The surface this nanobody covered was made of helices and neighbouring loops, with a hydrophobic patch, stretches of exposed backbone and several charged side chains. It belonged to a LuxR family transcriptional regulator from Paenibacillus larvae, possibly a single domain of that protein. Every structure and every verdict on binding here came from prediction, and none was measured.

The target's sequence was: MYTTALFEKLSERETKLLCLLACGYNDKEIAHQLFISRRRVGEIISNLKQKLDVSTRVGLGIIAYHLHLIELQDMKRKSQMASENES

The nanobody started as: QVQLQESGGGLVQAGESLRLSCAASGGIFSNYSMGWFRQAPGKEREFVASIFWSGISRYAMDFVKGRFTISRDNSKNTLYLQMNSLKPEDTAVYYCAAIDRFSFSREPEDYDYWGQGTQVTVSS

The predicted pose of the binder on its target:
Amino acid sequence: MYTTALFEKLSERETKLLCLLACGYNDKEIAHQLFISRRRVGEIISNLKQKLDVSTRVGLGIIAYHLHLIELQDMKRKSQMASENES
Amino acid sequence: QVQLQESGGGLVQAGESLRLSCAASGGIFSNYSMGWFRQAPGKEREFVASIFWSGISRYAMDFVKGRFTISRDNSKNTLYLQMNSLKPEDTAVYYCAAIDRFSFSREPEDYDYWGQGTQVTVSS
Repeated sequence: MYTTALFEKLSERETKLLCLLACGYNDKEIAHQLFISRRRVGEIISNLKQKLDVSTRVGLGIIAYHLHLIELQDMKRKSQMASENES
Repeated sequence: QVQLQESGGGLVQAGESLRLSCAASGGIFSNYSMGWFRQAPGKEREFVASIFWSGISRYAMDFVKGRFTISRDNSKNTLYLQMNSLKPEDTAVYYCAAIDRFSFSREPEDYDYWGQGTQVTVSS
């Protein structure tokens, strides 16, 4: 059973944004996935920091893991697609 | 492209229990969050419960008072709804639905894939 107090503070959109942020998506990618502006993404990130009492994006990622919203494999960026064969 | 098939519906008496199953095929089941919805005659489709890919659950407050439990078994690609202490007002077609891994929604419009539905009828 997860603690409902902290999770209950998050809206559905905040939850998805927090997950994407924790996975390493940048604000442009998050805005695309959520169908909102980059300015709105920044506003939601600010609200999340305040709600979850953290000051950094790294802190948000740690909280996402603590709340069991992501797993370690999710936290790896899509770096495995960066290596093509030759230059 | 996941395909969903509900089963386990039927006719039961008030106070009895029923367990619905939703079998998923195609795609990777653990990449989806899931939901149960229902539609009674003459009413709009309404949210029953949802479950995150990781197992975090939410329930509709209006008609869920610890009677319903959503669960998933990712090794069997199956979503469940355990319904206890059934009432005639629970009579409806029950649908399972899938949405992307990190979405956690009460809104039927947000779900991408749907089953055909299974009828649950509760007699007094």

Numbering ran sequentially along each chain, with no antibody scheme. In the starting model, the binder's CDR2 lay against target F7, T15, C19 and the loop from H68 to E71, while CDR3 reached F7, E12, K16, C19, C23, I70, E71 and D74. All mutations were in the binder, and each variant was compared with the reference, meaning the best design up to that point.

We began in CDR2 with F52L/W53D. F52 had rested on target T15, C19 and L69, while W53 lay along L69, I70 and E71 and hydrogen-bonded to the L69 backbone. The pair was predicted to diminish binding sharply. No reliable pose emerged. Losing neighbouring aromatics and bringing a negative charge near target E71 could both have hurt, but their effects could not be separated.

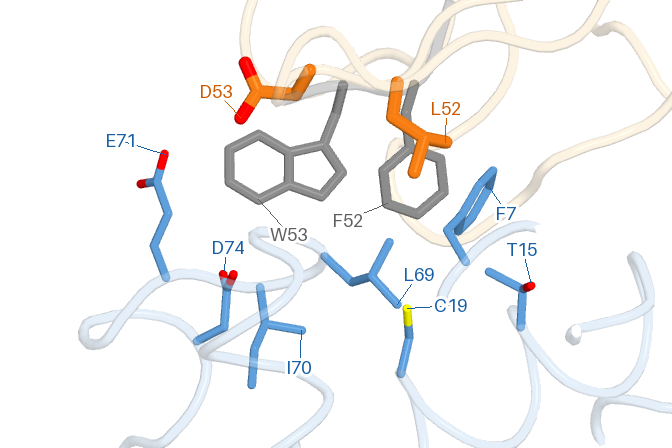
F52L/W53D near target T15, C19 and L69 to E71, with old side chains gray, new ones orange and target residues blue. Throughout, dashed lines are the polar contacts of just the one model drawn; a bond that most other predictions lack is treated as absent in the text.

R58L replaced a CDR2 arginine that leaned on target F7 and hydrogen-bonded to the backbone of L10. Predicted binding fell steeply, and the nanobody could not be placed with confidence. Leucine has no side-chain donor for a backbone carbonyl, which suggested that greasy contact alone was insufficient here.

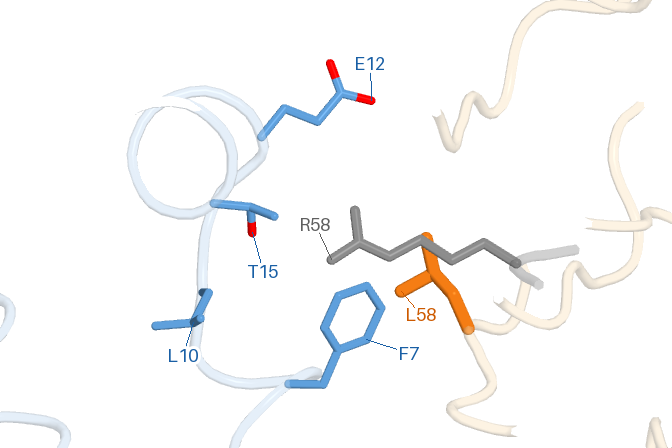
R58L beside target F7, L10, E12 and T15.

I56L/F102N touched both loops. I56 had contacted target F7, and F102 had sat among C19, C23, I70 and D74. This variant was predicted to diminish binding greatly. It gave no dependable complex. A small polar asparagine seemed a poor match for that largely hydrophobic site, although the leucine might have contributed too.

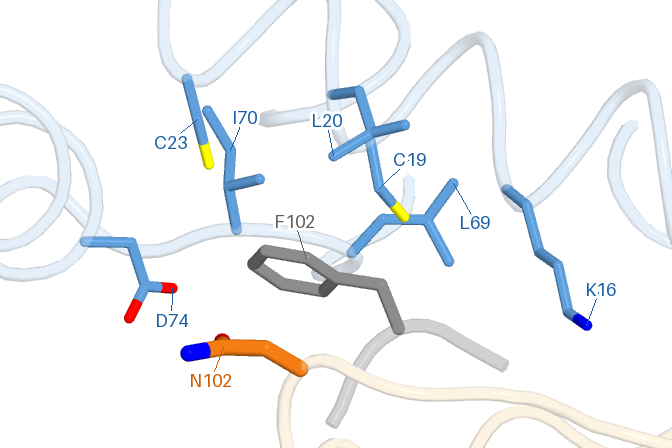
F102N among target C19, C23, I70 and D74.

In S54G/R101Y, the serine had hydrogen-bonded to the backbone of target H68, and the arginine had formed salt bridges with E71 and D74. The prediction was a large drop in binding, with the pose left uncertain. Tyrosine cannot supply a positive charge, and glycine loses the hydroxyl while loosening the loop, so either could have been responsible.

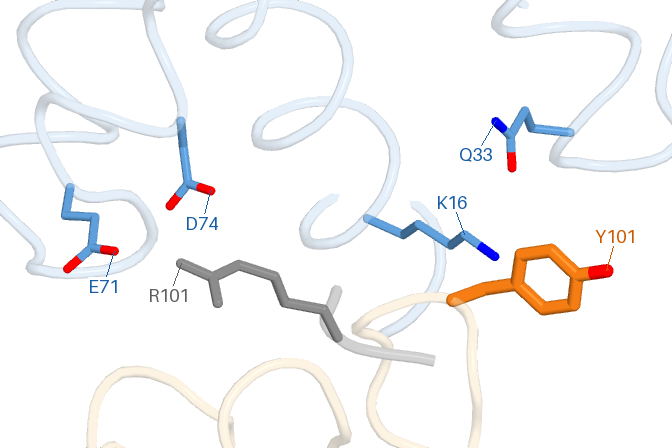
R101Y overlaid on the reference pose, near target E71 and D74.

F52M/F104M exchanged the ring lying on target T15, C19 and L69 and the CDR3 ring lying on F7. Together they were predicted to diminish binding, and no convincing pose was found. Methionine is hydrophobic but flexible, so it may have stood in poorly for a flat ring at one or both sites.

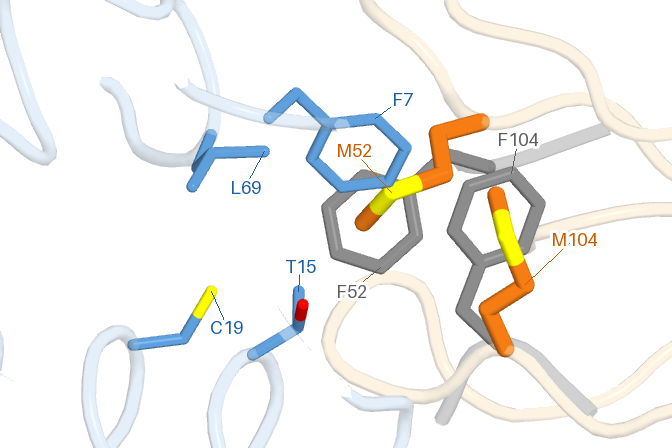
F52M/F104M with target F7, T15, C19 and L69.

Next came I56F, where the isoleucine had touched only target F7. It was predicted to boost binding. The new ring spread across T3, T4, F7, L67 and L69, while binder F52 traded its contact with C19 for one with F7. The larger side chain probably made use of surface that isoleucine had left uncovered. This variant became the reference.

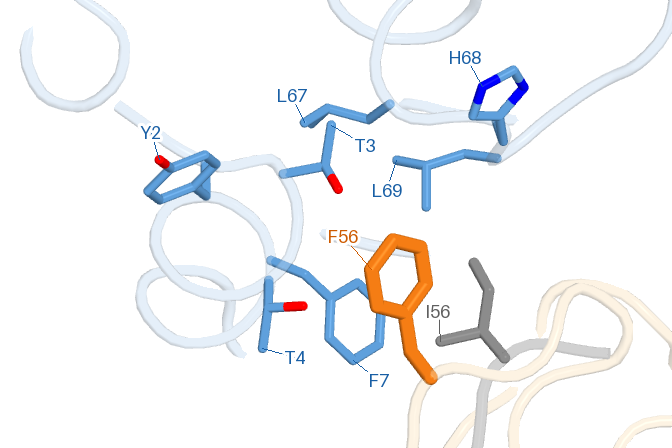
I56F among target T3, T4, F7, L67 and L69.

S54Y put a bulky ring in place of the serine bonded to the backbone of target H68. Binding was predicted to diminish severely, and the model settled on no trustworthy arrangement. A tyrosine hydroxyl sits much farther from the main chain than a serine's, and the ring may have crowded this close approach.

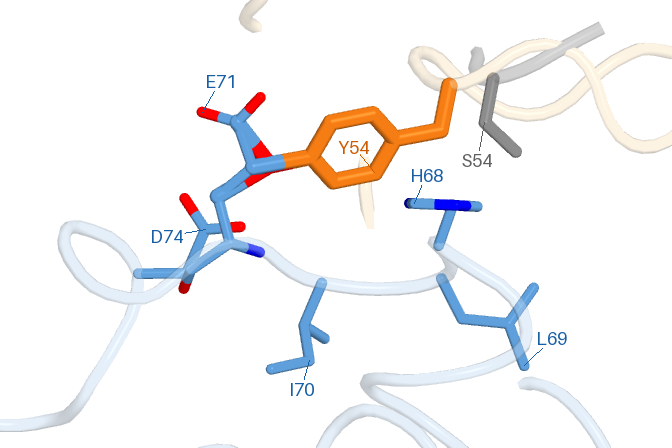
S54Y beside the target stretch from H68 to E71.

With F104K, a lysine replaced the CDR3 ring on target F7. Predicted binding stayed about level. The lysine lay against F7 and T15 and hydrogen-bonded to the backbones of F7 and L10, while binder residues 103 to 105 bonded to E12. However, binder R58 lost its own bonds to those same backbones, and D100 lost its salt bridge with target K16. The gains apparently just offset the losses, and the reference kept F104.

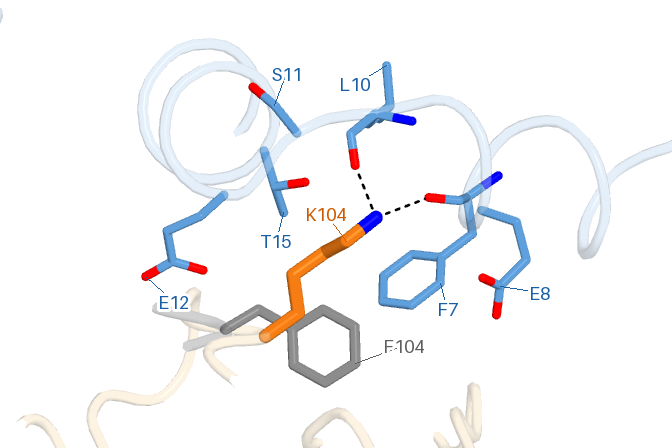
F104K near target F7, L10, E12 and T15.

W53F trimmed the tryptophan that covered target L69, I70 and E71 and bonded to the L69 backbone. Conservative as it looked, it was predicted to diminish binding markedly. Phenylalanine covered the same residues but lost the hydrogen bond, and binder F52 and F56 slipped off target F7 and T4, respectively. The indole NH, which phenylalanine lacks, was the likely difference.

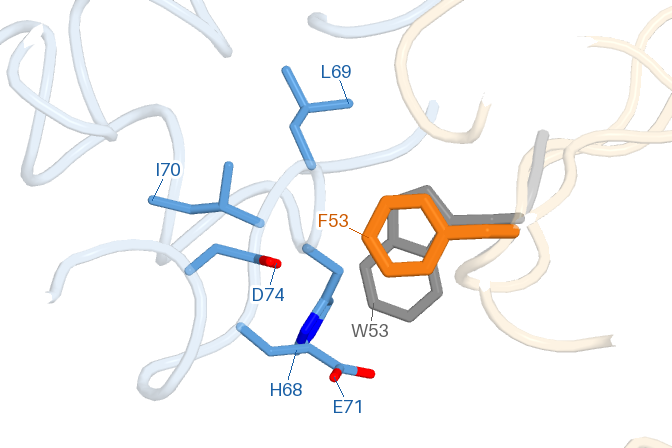
W53F against target L69, I70 and E71.

Over in CDR1, N31L changed an asparagine that only grazed target R77. A large loss of binding was predicted. The leucine found no lasting contact, and binder F52 came away from target F7. The contacts did not explain so large an effect.

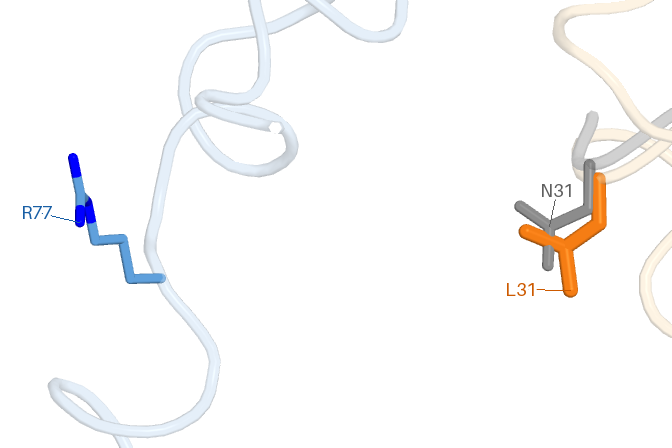
N31L with target R77.

R58Q/S105D altered the arginine then bonded to the backbones of target F7 and L10, along with a serine that brushed E12. The combination was predicted to diminish binding heavily, and it left the pose unresolved. Glutamine is shorter than arginine and uncharged, and the aspartate might have been repelled by E12, but neither was tested alone.

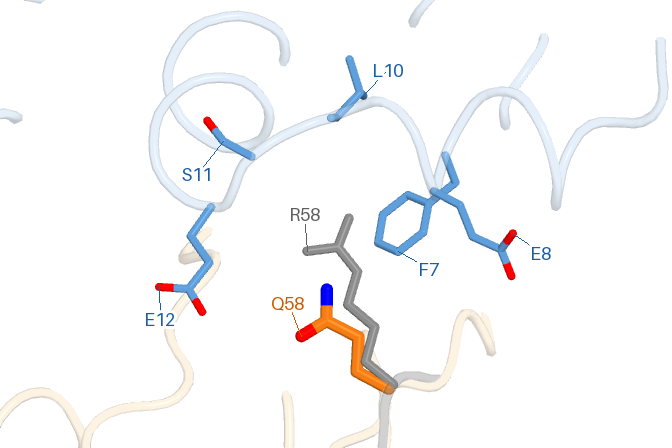
R58Q superimposed on the reference pose, near target F7, L10 and E12.

F104T swapped the CDR3 ring on target F7 for a small polar residue. The calculation favored it, predicting a boost in binding. Threonine merely skimmed E12, and the backbone of binder R106 lost its bond to that glutamate, but binder R58 now lay against F7. Perhaps threonine made room for the arginine without competing for its backbone partners, as lysine seemed to have done. The reference now carried I56F/F104T.

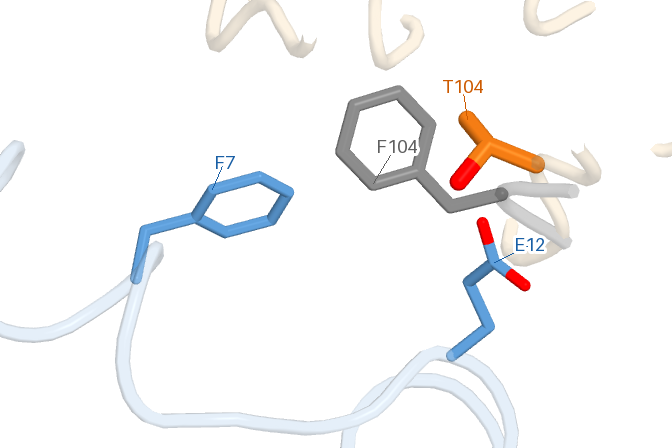
F104T near target F7 and E12.

F56A/R106T removed the ring spanning target T3, T4, F7 and L69, plus an arginine in glancing contact with E12. This was predicted to diminish binding. Alanine scarcely reached F7, and threonine stayed marginal at E12. Binder S54 also lost its packing on H68, R58 its bond to the F7 backbone, and F102 its contact with D74. The lost surface at 56 was the likelier cause, though it was not isolated.

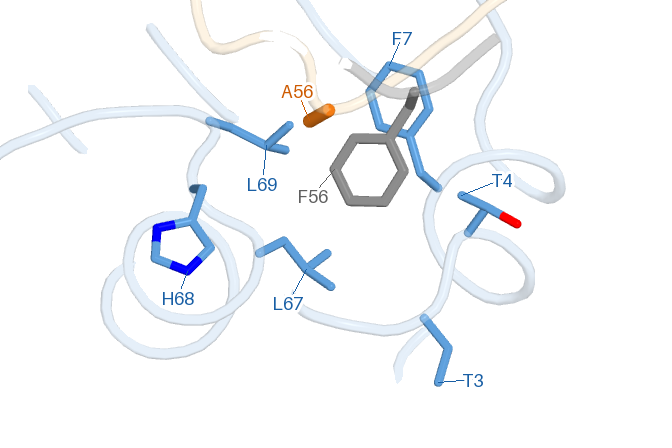
F56A with target T3, T4, F7 and L69.

F52T shrank the side chain that by then rested on target F7, T15 and L69. On its own, it was predicted to diminish binding drastically. No credible pose remained. Threonine was presumably too small and polar to fill the space, in keeping with the earlier paired variants that had lost this ring.

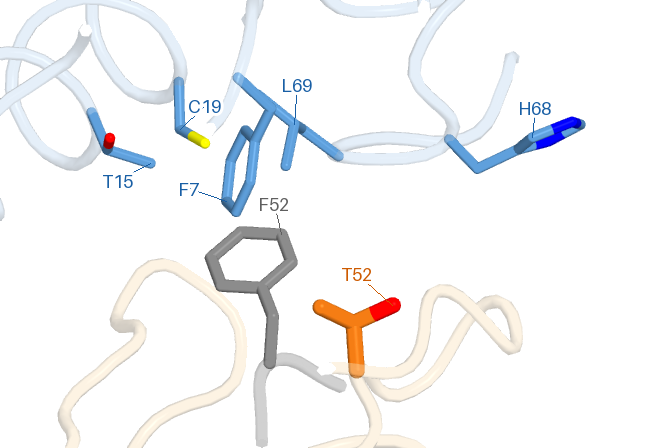
F52T among target F7, T15, C19 and L69.

F56Q/D110E changed the ring on target T3, T4, F7 and L69, and a CDR3 aspartate with no persistent target contact. The pair was predicted to boost binding. Glutamine kept contact with F7 and added a hydrogen bond to the L67 backbone, while binder F52 shifted from F7 back to C19. Binder E110 stayed clear of the target. The new bond plausibly repaid the lost packing, although an indirect contribution from D110E could not be excluded. Both mutations entered the reference, alongside F104T.

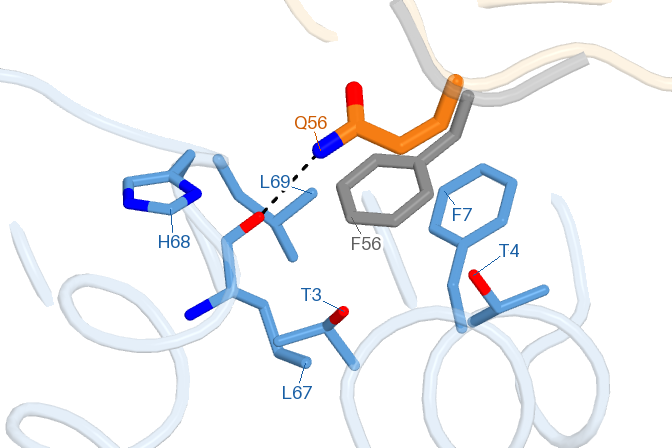
F56Q near target F7, L67, H68 and L69.

F102H placed a polar ring where phenylalanine had nestled among target K16, C19, C23, I70 and D74. Here the prediction was for greatly diminished binding. Histidine kept C19, I70 and D74 and gained hydrogen bonds to D74 and the L69 backbone, but it no longer touched K16 or C23. Binder F52 also lost C19, and S103 lost its bond to K16. As with the earlier asparagine, polar groups seemed a poor exchange for hydrophobic packing at this site.

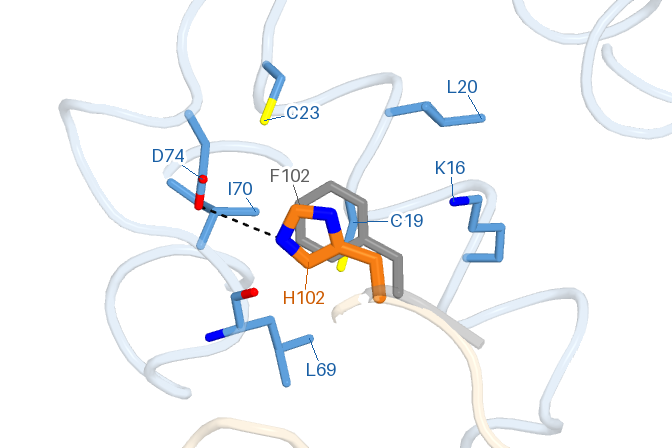
F102H among target K16, C19, C23, L69, I70 and D74.

R58L then returned in the newer background, where the arginine lay on target F7 and bonded to the backbones of F7 and L10. Once more it was predicted to diminish binding sharply. Leucine held no stable contact, and CDR2 rearranged: Q56 gave up target F7 and L67 for H68, S57 moved onto F7, and F52 left C19. The arginine thus appeared to position its neighbours as well as make its own bonds.

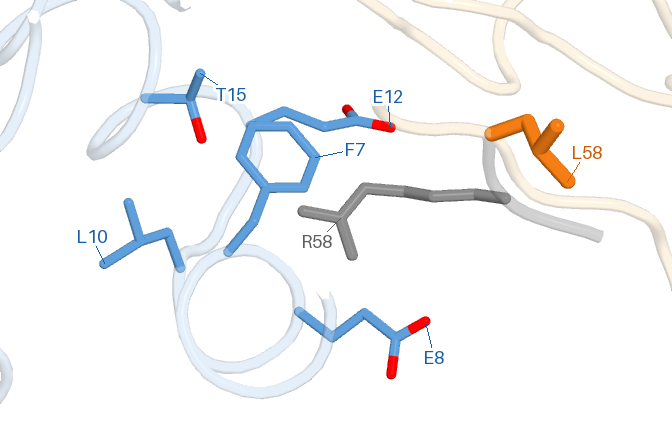
R58L with target F7, E8, L10 and E12.

Q56F/R58E restored the ring in place of the glutamine that touched target F7 and bonded to L67, and reversed the charge of the arginine bonded to F7 and L10. Predicted binding fell a long way, and no pose could be trusted. Since F56 had been accommodated before, suspicion fell mainly on the glutamate, which cannot donate to backbone carbonyls and might have been repelled by target E8 or E12.

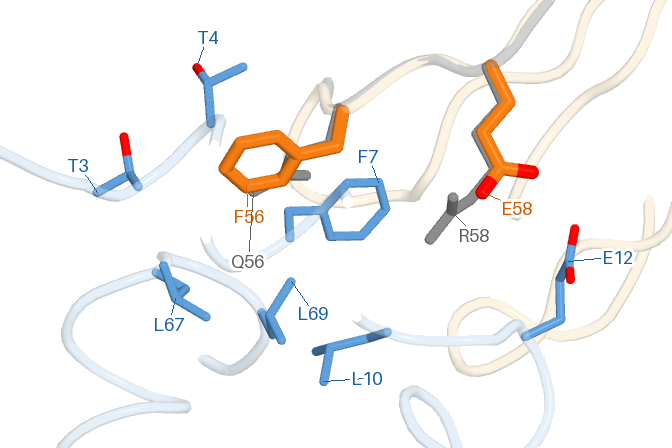
Q56F/R58E laid over the reference pose, near target F7, L10, E12 and L67.

The best design overall therefore carried I56Q/F104T/D110E relative to the start. It was predicted to bind far better than the starting nanobody, and its interface was modelled with confidence.

Its sequence was: QVQLQESGGGLVQAGESLRLSCAASGGIFSNYSMGWFRQAPGKEREFVASIFWSGQSRYAMDFVKGRFTISRDNSKNTLYLQMNSLKPEDTAVYYCAAIDRFSTSREPEEYDYWGQGTQVTVSS

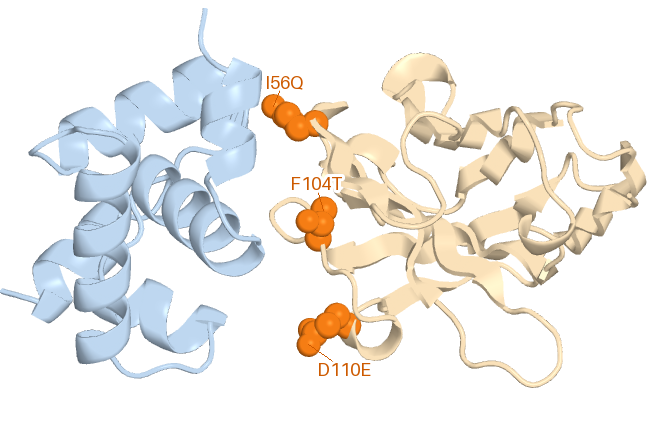
The final complex, with the target pale blue, the binder pale orange and the side chains that differ from the start as orange spheres.

So what did this target want from a binder? The predictions favored hydrophobic rings at the centre, with F52 over target T15, C19 and L69, and F102 against K16, C19, C23 and I70. Around them, they favored side chains able to hydrogen-bond to exposed target backbone: tryptophan at 53 for L69, a small serine at 54 for H68, and arginine at 58 for F7 and L10. Position 56 did well with a broad ring, and better still, in company with D110E, with a glutamine that reached the L67 backbone. Position 104 did best with a small threonine.

The best model also kept the polar pairings of CDR3, with binder D100 and S103 facing target K16 and binder R101 facing E71 and D74, though none was tested on its own. The predictions argued against smaller or polar residues at 52 and 102, bulk at 54, leucine at 31, and giving up the hydrogen-bond donors at 53 and 58. They also discouraged chasing new hydrogen bonds at the expense of contacts the binder already made.